A glutamate near the end of a helix, held by the main chain of an antibody's heavy-chain CDR3, was the most distinctive residue of this site. It belonged to a response regulator from Bacteroidota, and the binder was an Fv. All structures and binding outcomes described here were computed, not measured.

Target sequence: MMKQILLIDDDAIINYLHSHILRSKFPTIPIIVFENGLKALEYLNNNGTFSYLIFLDINMPIMSGWEFLEAVSTENTDLDLQIHLVTSSIDPADKLKAKQYPLVFSYLVKPLRVKDLTHLPHL

Starting Fv: VH: EVQLVQSGAELKKPGESLKISCKASGYDVTNLRIVWVRQMPGEGLEWMGSISMRFSTARYSLSFEGRVTFSVDKSTTTAYLQWSSLKVSDSAIYYCAREPGFGLRKNYESPWGQGTLVTVSS VL: DIVMTQSPSSLSASVGDRVTITCRASQSVSIFLNWYQQKPGKAPKVLIYAADRLQSGIPSRFSGSGSGSHFTLTISSLQPEDFATYYCQENRSYSTATFGQGTKVEIK

A model of the two together, with the target as the first chain:
């Protein structure tokens, strides 16, 4: 199964940092960066044949991480998605909300660290 | 397989309250987002807003915020549209529908309810 | 909010004609635009979703194209049952789902 990593975050500095960390851990998996959830949905609409490892920010303009999650959760029966929320939010309500999405495999606080990648539940 | 069935026509007077329903049945209906749409006589379609069945979070268009209330009952998979005080200008057909898909699946269904005619007259 | 503008507001056409309806968005909606058909006294039905994807059960004479802020619905050879009102709708996010004002297609 061919894999792709999608980074979905509106912060260019965060995307640069997270790409670096992910490349060191997964040197052969392509990383594709999206500045909002809408561009990521457009990409998935046109490119739906891979196994997707998604690192998703919650607070984004145009389409939030919550809106992206709702979209893929209500439609996606054939896409192979593993979503890791990567957010600045430490609000317990956000963690609880994330648990209601089977596609969400973890809730990680920014910035990503190498130890966060070592404990991913499934690849 | 998702089906939306709305409550029957209403004849009301100005100032009365009203709550109309949209019952969802079929596959995975607790994850639906239900859209409410108004159509005034002889007019086009107006998006009123939507509500998540799972989270009960509502979004309203600017034209309808403060004018109506959306709610859901997850145990009966039913969405509601409610007015606290009807006006004659609320006379219209009201549709519920499943929020349109983002094209991630070819067979995504966006069914519409049959509509509920609301007539408000003195 | 996003303003959706259809052209024309109405048109007259004969059976067999090629009909084109356009829809413009005040902001980019990517590919997330739907087309609906509504006949008098009936609920609307989906013809096209995600700009160019034909809904199951809809005849292939209907097609959609476009992205960003400019979209087109085409009926390649108008049939008697196609005389109706057509609406575009953006669904870029759950914050908006604005309809265009509609295009009435009438018998010439």
């Amino acid at each position: 199964m061919m894999k792709q990593i999608l980074l979905i975050d509106d912060d260019a500095i965060i995307n640069y940092l997270h790409s670096h960390i992910l490349r060191s851990k997964f040197p052969t998996i392509p990383i594709i960066v999206f500045e909002n959830g809408l561009k990521a949905l457009e990409y998935l609409n046109n490119n739906g044949t891979f196994s997707y490892l998604i690192f998703l920010d919650i607070n984004m303009p145009i389409m939030s991480g919550w809106e992206f999650l709702e979209a893929v959760s209500t439609e996606n029966t054939d896409l192979d998605l593993q979503i890791h929320l990567v957010t600045s939010s430490i609000d317990p309500a956000d963690k609880l909300k994330a648990k209601q999405y089977p596609l969400v495999f973890s809730y990680l606080v920014k910035p990503l660290r190498v130890k966060d990648l070592t404990h991913l539940p499934h690849l | 397989e998702v089906q939306l069935v709305q409550s029957g026509a209403e004849l009301k007077k100005p100032g009365e309250s009203l709550k109309i329903s949209c019952k969802a049945s079929g596959y995975d209906v607790t994850n639906l987002r239900i859209v409410w749409v108004r159509q005034m006589p002889g007019e086009g379609l107006e998006w009123m807003g939507s509500i998540s069945m799972r989270f009960s979070t509502a979004r309203y268009s600017l034209s309808f915020e403060g004018r109506v209330t959306f709610s859901v009952d997850k145990s009966t998979t039913t969405a509601y549209l409610q007015w606290s005080s009807l006006k004659v200008s609320d006379s219209a057909i009201y549709y519920c529908a499943r929020e349109p898909g983002f094209g991630l699946r070819k067979n995504y269904e966006s069914p519409w309810g049959q509509g509920t005619l609301v007539t408000v007259s003195s | 909010d996003i303003v959706m503008t259809q052209s024309p507001s109405s048109l007259s056409a004969s059976v067999g004609d090629r009909v084109t309806i356009t829809c413009r968005a005040s902001q980019s909606v990517s590919i997330f635009l739907n087309w609906y058909q509504q006949k008098p006294g009936k609920a609307p039905k989906v013809l096209i979703y995600a700009a160019d994807r034909l809904q199951s059960g809809i005849p292939s004479r209907f097609s959609g194209s476009g992205s960003g802020s400019h979209f087109t619905l085409t009926i390649s050879s108008l049939q008697p049952e196609d005389f109706a009102t057509y609406y575009c709708q953006e669904n870029r996010s759950y914050s908006t789902a604005t309809f265009g004002q509609g295009t009435k297609v009438e018998i010439k």

Numbering runs sequentially along each chain. HC and LC mark the binder's heavy and light chains, and residues without a prefix are the target's.

That glutamate was Glu75, which hydrogen-bonded to the backbone of HC Phe102, HC Gly103 and HC Leu104. Beside it lay a hydrophobic patch including Leu38, Leu41, Leu44, Met63 and Val72, flanked by the acidic Glu42, Glu67 and Glu70. Each design was built on, and compared with, the best so far: the incumbent.

In the mutant HC Arg54→Leu/HC Leu104→Asp/LC Arg92→Val, predicted binding was greatly diminished. No reliable binding mode emerged. In the starting Fv, HC Arg54 had hydrogen-bonded to the Gln100 backbone, LC Arg92 had rested on Leu38, and HC Leu104 had nestled among Leu41, Leu44, Val72 and Glu75. Burying a carboxylate among hydrophobic side chains and beside a glutamate was plausibly costly, though the replacements were not tested separately.

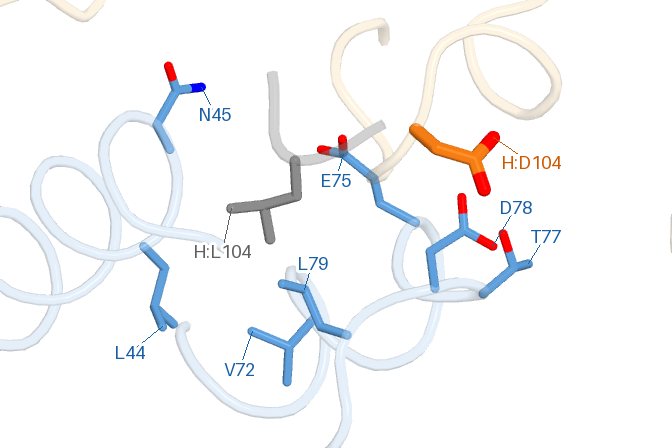
HC Leu104→Asp laid onto the earlier pose near Leu44, Val72 and Glu75, with the old side chain gray, the new one orange and target residues blue. In every panel, a dashed line is a polar contact in that particular model; a bond that most other predictions lack is treated as absent in the text.

Once HC Thr57→Asp/HC Arg105→Lys/LC Arg53→Lys was made, the binder was predicted to grip more tightly, and this design became the incumbent. HC Arg105 had hydrogen-bonded to the Glu75 backbone, whereas the lysine lay against that residue and bonded to it through its own main chain. LC Lys53 gave up the arginine's hydrogen bonds to Asn45, and HC position 57 made no lasting contact either way. Elsewhere, LC Tyr94 gained a backbone bond to Glu67 and HC Gly103 lost one to Asn45. This mixed exchange did not clearly explain the gain.

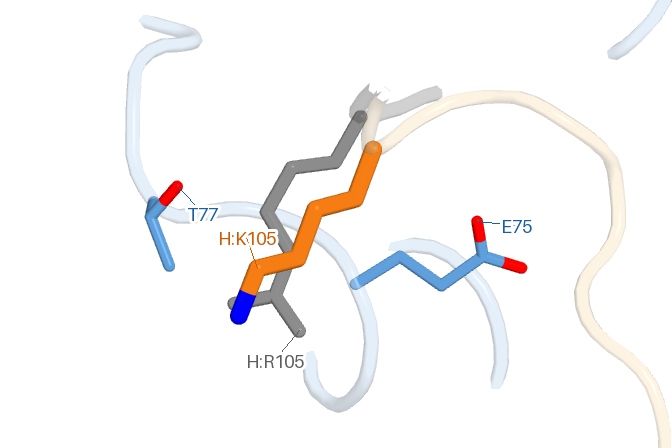
HC Arg105→Lys with Glu75 and Thr77.

As a result of HC Arg54→Ser/HC Phe55→Arg/LC Ile31→Val, predicted affinity decreased. In CDR-H2, HC Arg55 kept the phenylalanine's packing on Gln100 and Tyr101 and added a salt bridge to Glu70, but HC Ser54 lost the bond to the Gln100 backbone. The shorter LC Val31 only grazed Glu42 and Asn45, where isoleucine had packed, and HC Phe102 came off Met63. The new salt bridge apparently could not offset the looser fit.

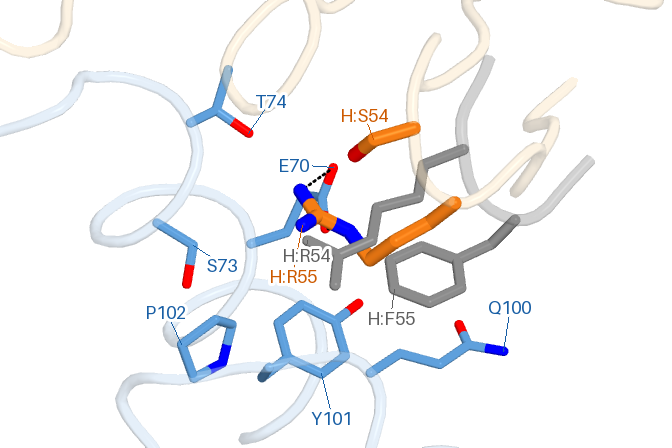
HC Phe55→Arg and HC Arg54→Ser with Glu70, Gln100 and Tyr101.

When HC Arg33→Ala/HC Gly101→Ile/LC Phe32→Pro went into the binder, predicted affinity fell sharply. The complex could not be placed with confidence. Alanine could not reproduce the salt bridge from HC Arg33 to Glu70, and proline lacked the broad ring that LC Phe32 had laid over Leu38, Leu41 and Glu42. HC Gly101 had only brushed Glu75, but a branched side chain there may have strained CDR-H3.

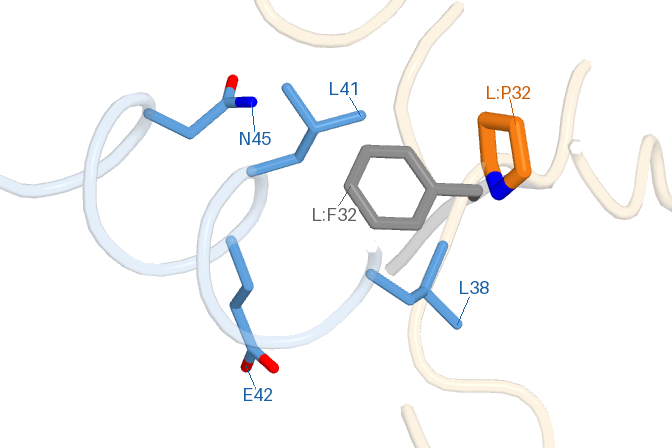
LC Phe32→Pro laid onto the earlier pose beside Leu38, Leu41, Glu42 and Asn45.

The mutant LC Ser30→Leu showed greatly diminished binding in the prediction. This CDR-L1 serine had sat against Leu38 and hydrogen-bonded to Glu42. Leucine packed on Ile62 and Met63 instead, and the whole Fv shifted, breaking the links from HC Arg33 to Glu70 and from HC Arg54 to Gln100. As a lone replacement, it suggested that a small hydroxyl side chain here helped keep the interface in register.

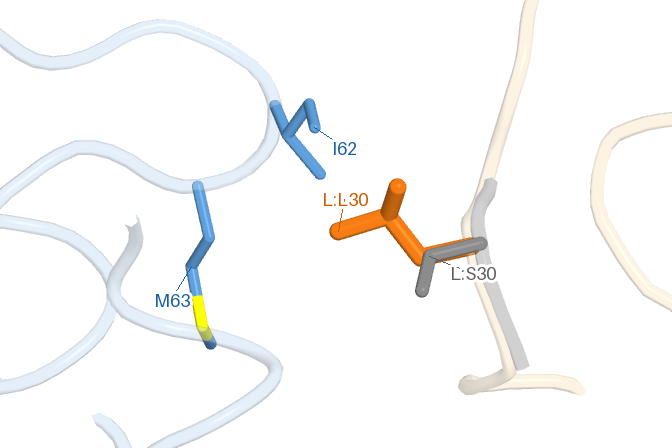
LC Ser30→Leu with Ile62 and Met63, the old binder laid onto the new pose.

Once HC Arg33→Ile was made, the modelled grip was looser than the incumbent's. Isoleucine packed on Glu70 and Thr74 but could not form the arginine's salt bridge. HC Arg59 picked up a bridge to Glu70, while LC Tyr94 lost its hold on Glu67. I took this to mean that the glutamate was better served by a positive charge from CDR-H1 than by hydrophobic contact.

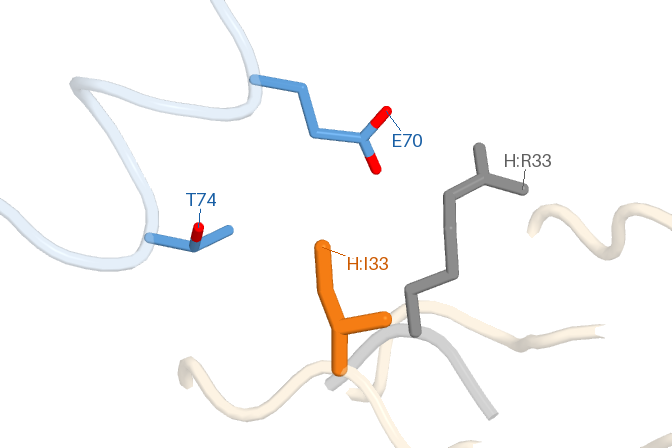
HC Arg33→Ile with Glu70 and Thr74.

As a result of HC Gly101→Phe/HC Phe102→Trp/LC Phe32→Ile, predicted affinity dropped steeply. No dependable pose was found. HC Phe102 had fitted against Leu41, Met63 and Ala71, and LC Phe32 had covered Leu41 too. Enlarging one ring, removing the other and filling the glycine position probably spoiled a close fit, even though all the new side chains were hydrophobic.

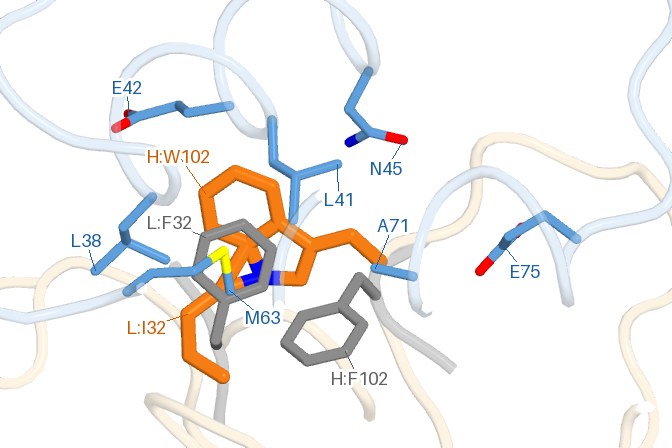
HC Phe102→Trp and LC Phe32→Ile with Leu38, Leu41, Met63 and Ala71.

Putting HC Gly101→Ile/HC Tyr108→Glu/LC Ser95→Lys into the binder made predicted affinity fall a long way. The binding mode was again unresolved. HC Tyr108 had packed on Glu75, where a glutamate risked repulsion, and LC Ser95 had hydrogen-bonded to Glu67. Lysine might have complemented that acid, but any benefit was hidden. Each design that replaced HC Gly101 had lost its pose, although always with other replacements present.

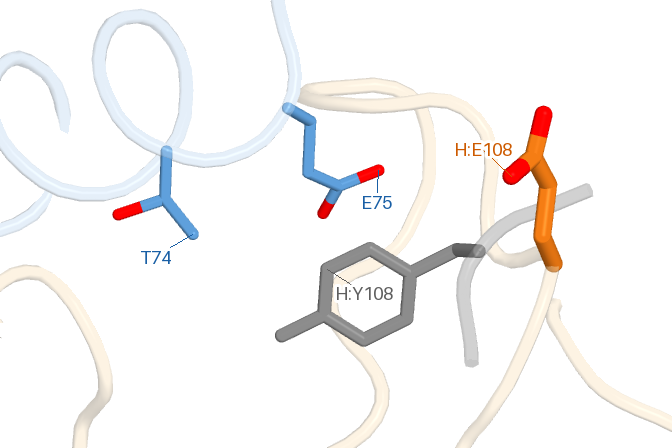
HC Tyr108→Glu laid onto the earlier pose beside Thr74 and Glu75.

For the mutant HC Arg59→Lys/HC Leu104→Ile/LC Ser95→Asp, predicted binding was diminished. HC Ile104 retained most of the leucine's packing and its backbone bond to Glu75, losing only Asn45. The larger changes were at Glu67: HC Lys59 no longer formed the arginine's salt bridge, and LC Asp95 traded a hydrogen bond for a close approach of like charges. That repulsion was a likely contributor.

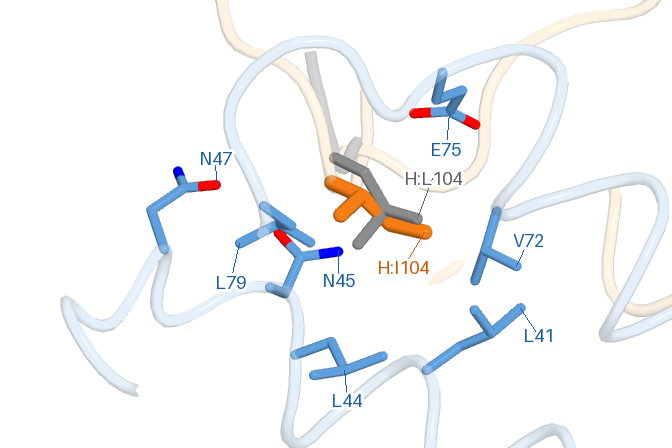
HC Leu104→Ile with Leu41, Leu44, Asn45, Val72 and Glu75.

Once LC Asn91→Gln was made, the computed grip was tighter, and this design took over as the incumbent. The CDR-L3 asparagine had made no persistent target contact, and the longer glutamine just reached Leu38. So faint a touch hardly explained the gain; better support of neighbouring loops was possible but unproven.

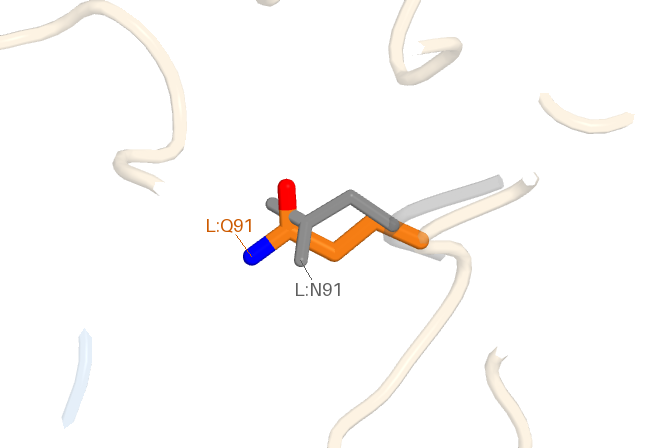
LC Asn91→Gln, with no target residue close enough to be drawn.

As a result of HC Ser52→Asn/HC Arg54→Gly/LC Ser30→Leu, predicted affinity decreased greatly. HC Ser52 had skimmed Glu70, but the asparagine found no steady partner, and HC Gly54 lost the arginine's hold on Gln100. LC Leu30 again abandoned Leu38 and Glu42 for Ile62 as the Fv shifted, and LC Ile31 left Glu42 and Asn45. Since the leucine had caused a similar shift alone, it was the leading suspect.

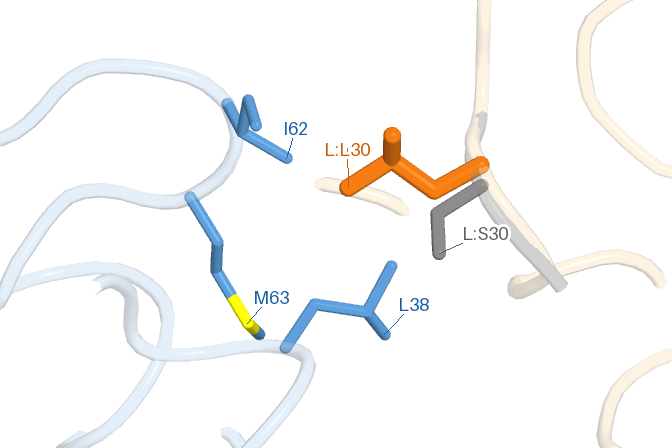
LC Ser30→Leu with Leu38, Ile62 and Met63, the old binder laid onto the new pose.

When HC Ser52→Asn/HC Met53→Phe/HC Glu99→Gln was introduced, predicted affinity rose, giving a new incumbent. This time, with LC Ser30 in place, HC Asn52 packed on Glu70 and hydrogen-bonded to it, as an amide is well suited to do. HC Asn31 also settled on Thr74, although HC Asp57 came close to the like-charged Glu70. HC positions 53 and 99 had no steady target contact before or after, but could have helped through loop packing or reduced negative charge, so the asparagine could not take sole credit.

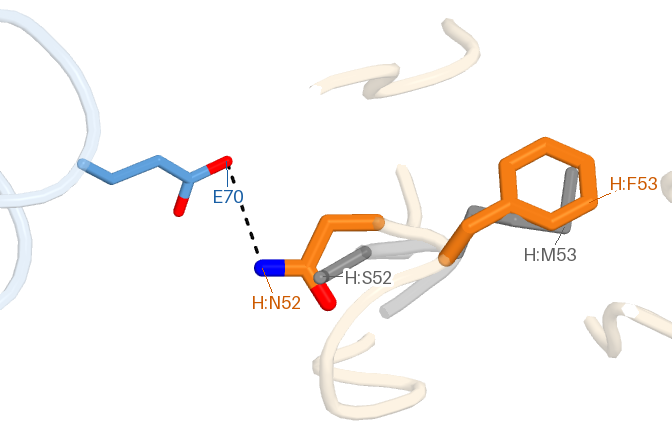
HC Ser52→Asn and HC Met53→Phe with Glu70.

In the mutant HC Tyr108→Asp/LC Ile31→Val/LC Ser93→Asp, modelled binding was much diminished. HC Asp108 replaced the tyrosine's packing on Thr74 and Glu75 with a negative charge beside Glu75, and HC Gly103 lost its bond to that glutamate. LC Asp93 brought another carboxylate near Glu67, which the serine had only grazed, and LC Val31 again fell short of the isoleucine's packing. Repulsion from the acidic surface was the simplest reading.

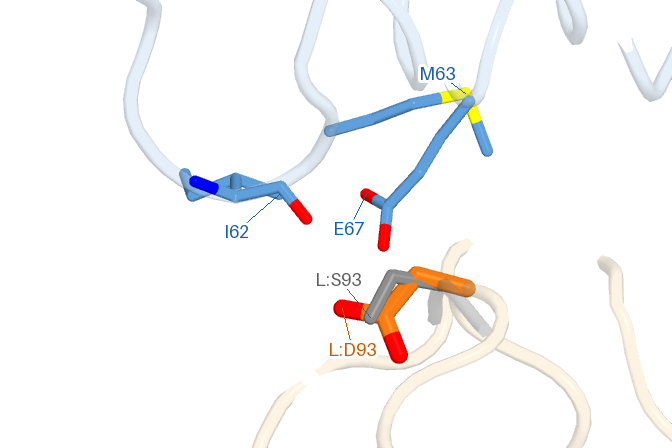
LC Ser93→Asp with Ile62, Met63 and Glu67.

Once HC Arg59→Asn was made, the binder was expected to grip about as tightly as the incumbent, which was retained. The arginine's packing and salt bridge with Glu67 vanished, but HC Asp57 exchanged its unfavourable approach to Glu70 for a salt bridge with Lys97, perhaps compensating. The Glu67 bridge thus looked dispensable here, which cast more suspicion on LC Asp95 than on HC Lys59 in the earlier design containing both.

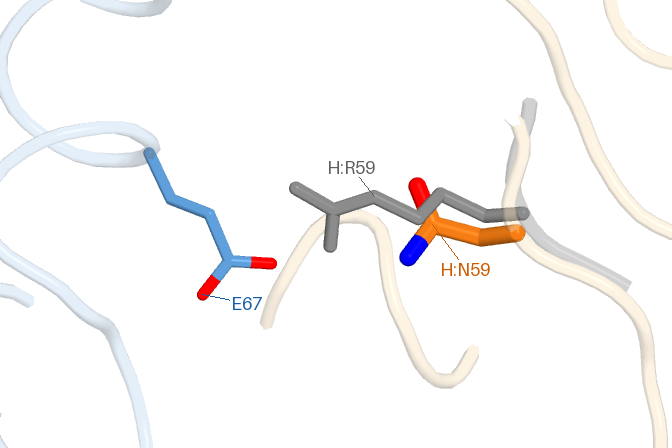
HC Arg59→Asn with Glu67.

The best design overall carried HC Ser52→Asn/HC Met53→Phe/HC Thr57→Asp/HC Glu99→Gln/HC Arg105→Lys/LC Arg53→Lys/LC Asn91→Gln. It had a confidently modelled interface and was predicted to bind far better than the starting Fv.

Final Fv: VH: EVQLVQSGAELKKPGESLKISCKASGYDVTNLRIVWVRQMPGEGLEWMGSINFRFSDARYSLSFEGRVTFSVDKSTTTAYLQWSSLKVSDSAIYYCARQPGFGLKKNYESPWGQGTLVTVSS VL: DIVMTQSPSSLSASVGDRVTITCRASQSVSIFLNWYQQKPGKAPKVLIYAADKLQSGIPSRFSGSGSGSHFTLTISSLQPEDFATYYCQEQRSYSTATFGQGTKVEIK

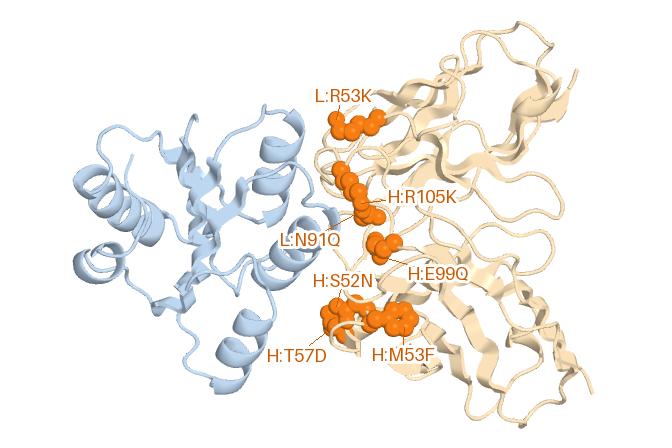
The final complex, with the target pale blue, the binder pale orange and side chains that differ from the start as orange spheres.

The predictions favoured keeping the core and refining its edges. That core was the CDR-H3 backbone from HC Phe102 to HC Lys105 holding Glu75, preceded by glycine at HC 101, with phenylalanines at HC 102 and LC 32 and an aliphatic side chain at HC 104 covering the hydrophobic patch. Around it they favoured arginine at HC 33, probably helped by asparagine at HC 52, for Glu70, and a small hydroxyl at LC 30 for Glu42. Evidence for HC Arg54, HC Tyr108, LC Ile31 and the core side chains came from combined replacements and was less direct. Glutamine was preferred at LC 91, while HC 59 tolerated a neutral residue. The predictions argued against leucine at LC 30, bulk at HC 101, and acidic side chains at HC 104, HC 108, LC 93 or LC 95, where they would face Glu75 or Glu67.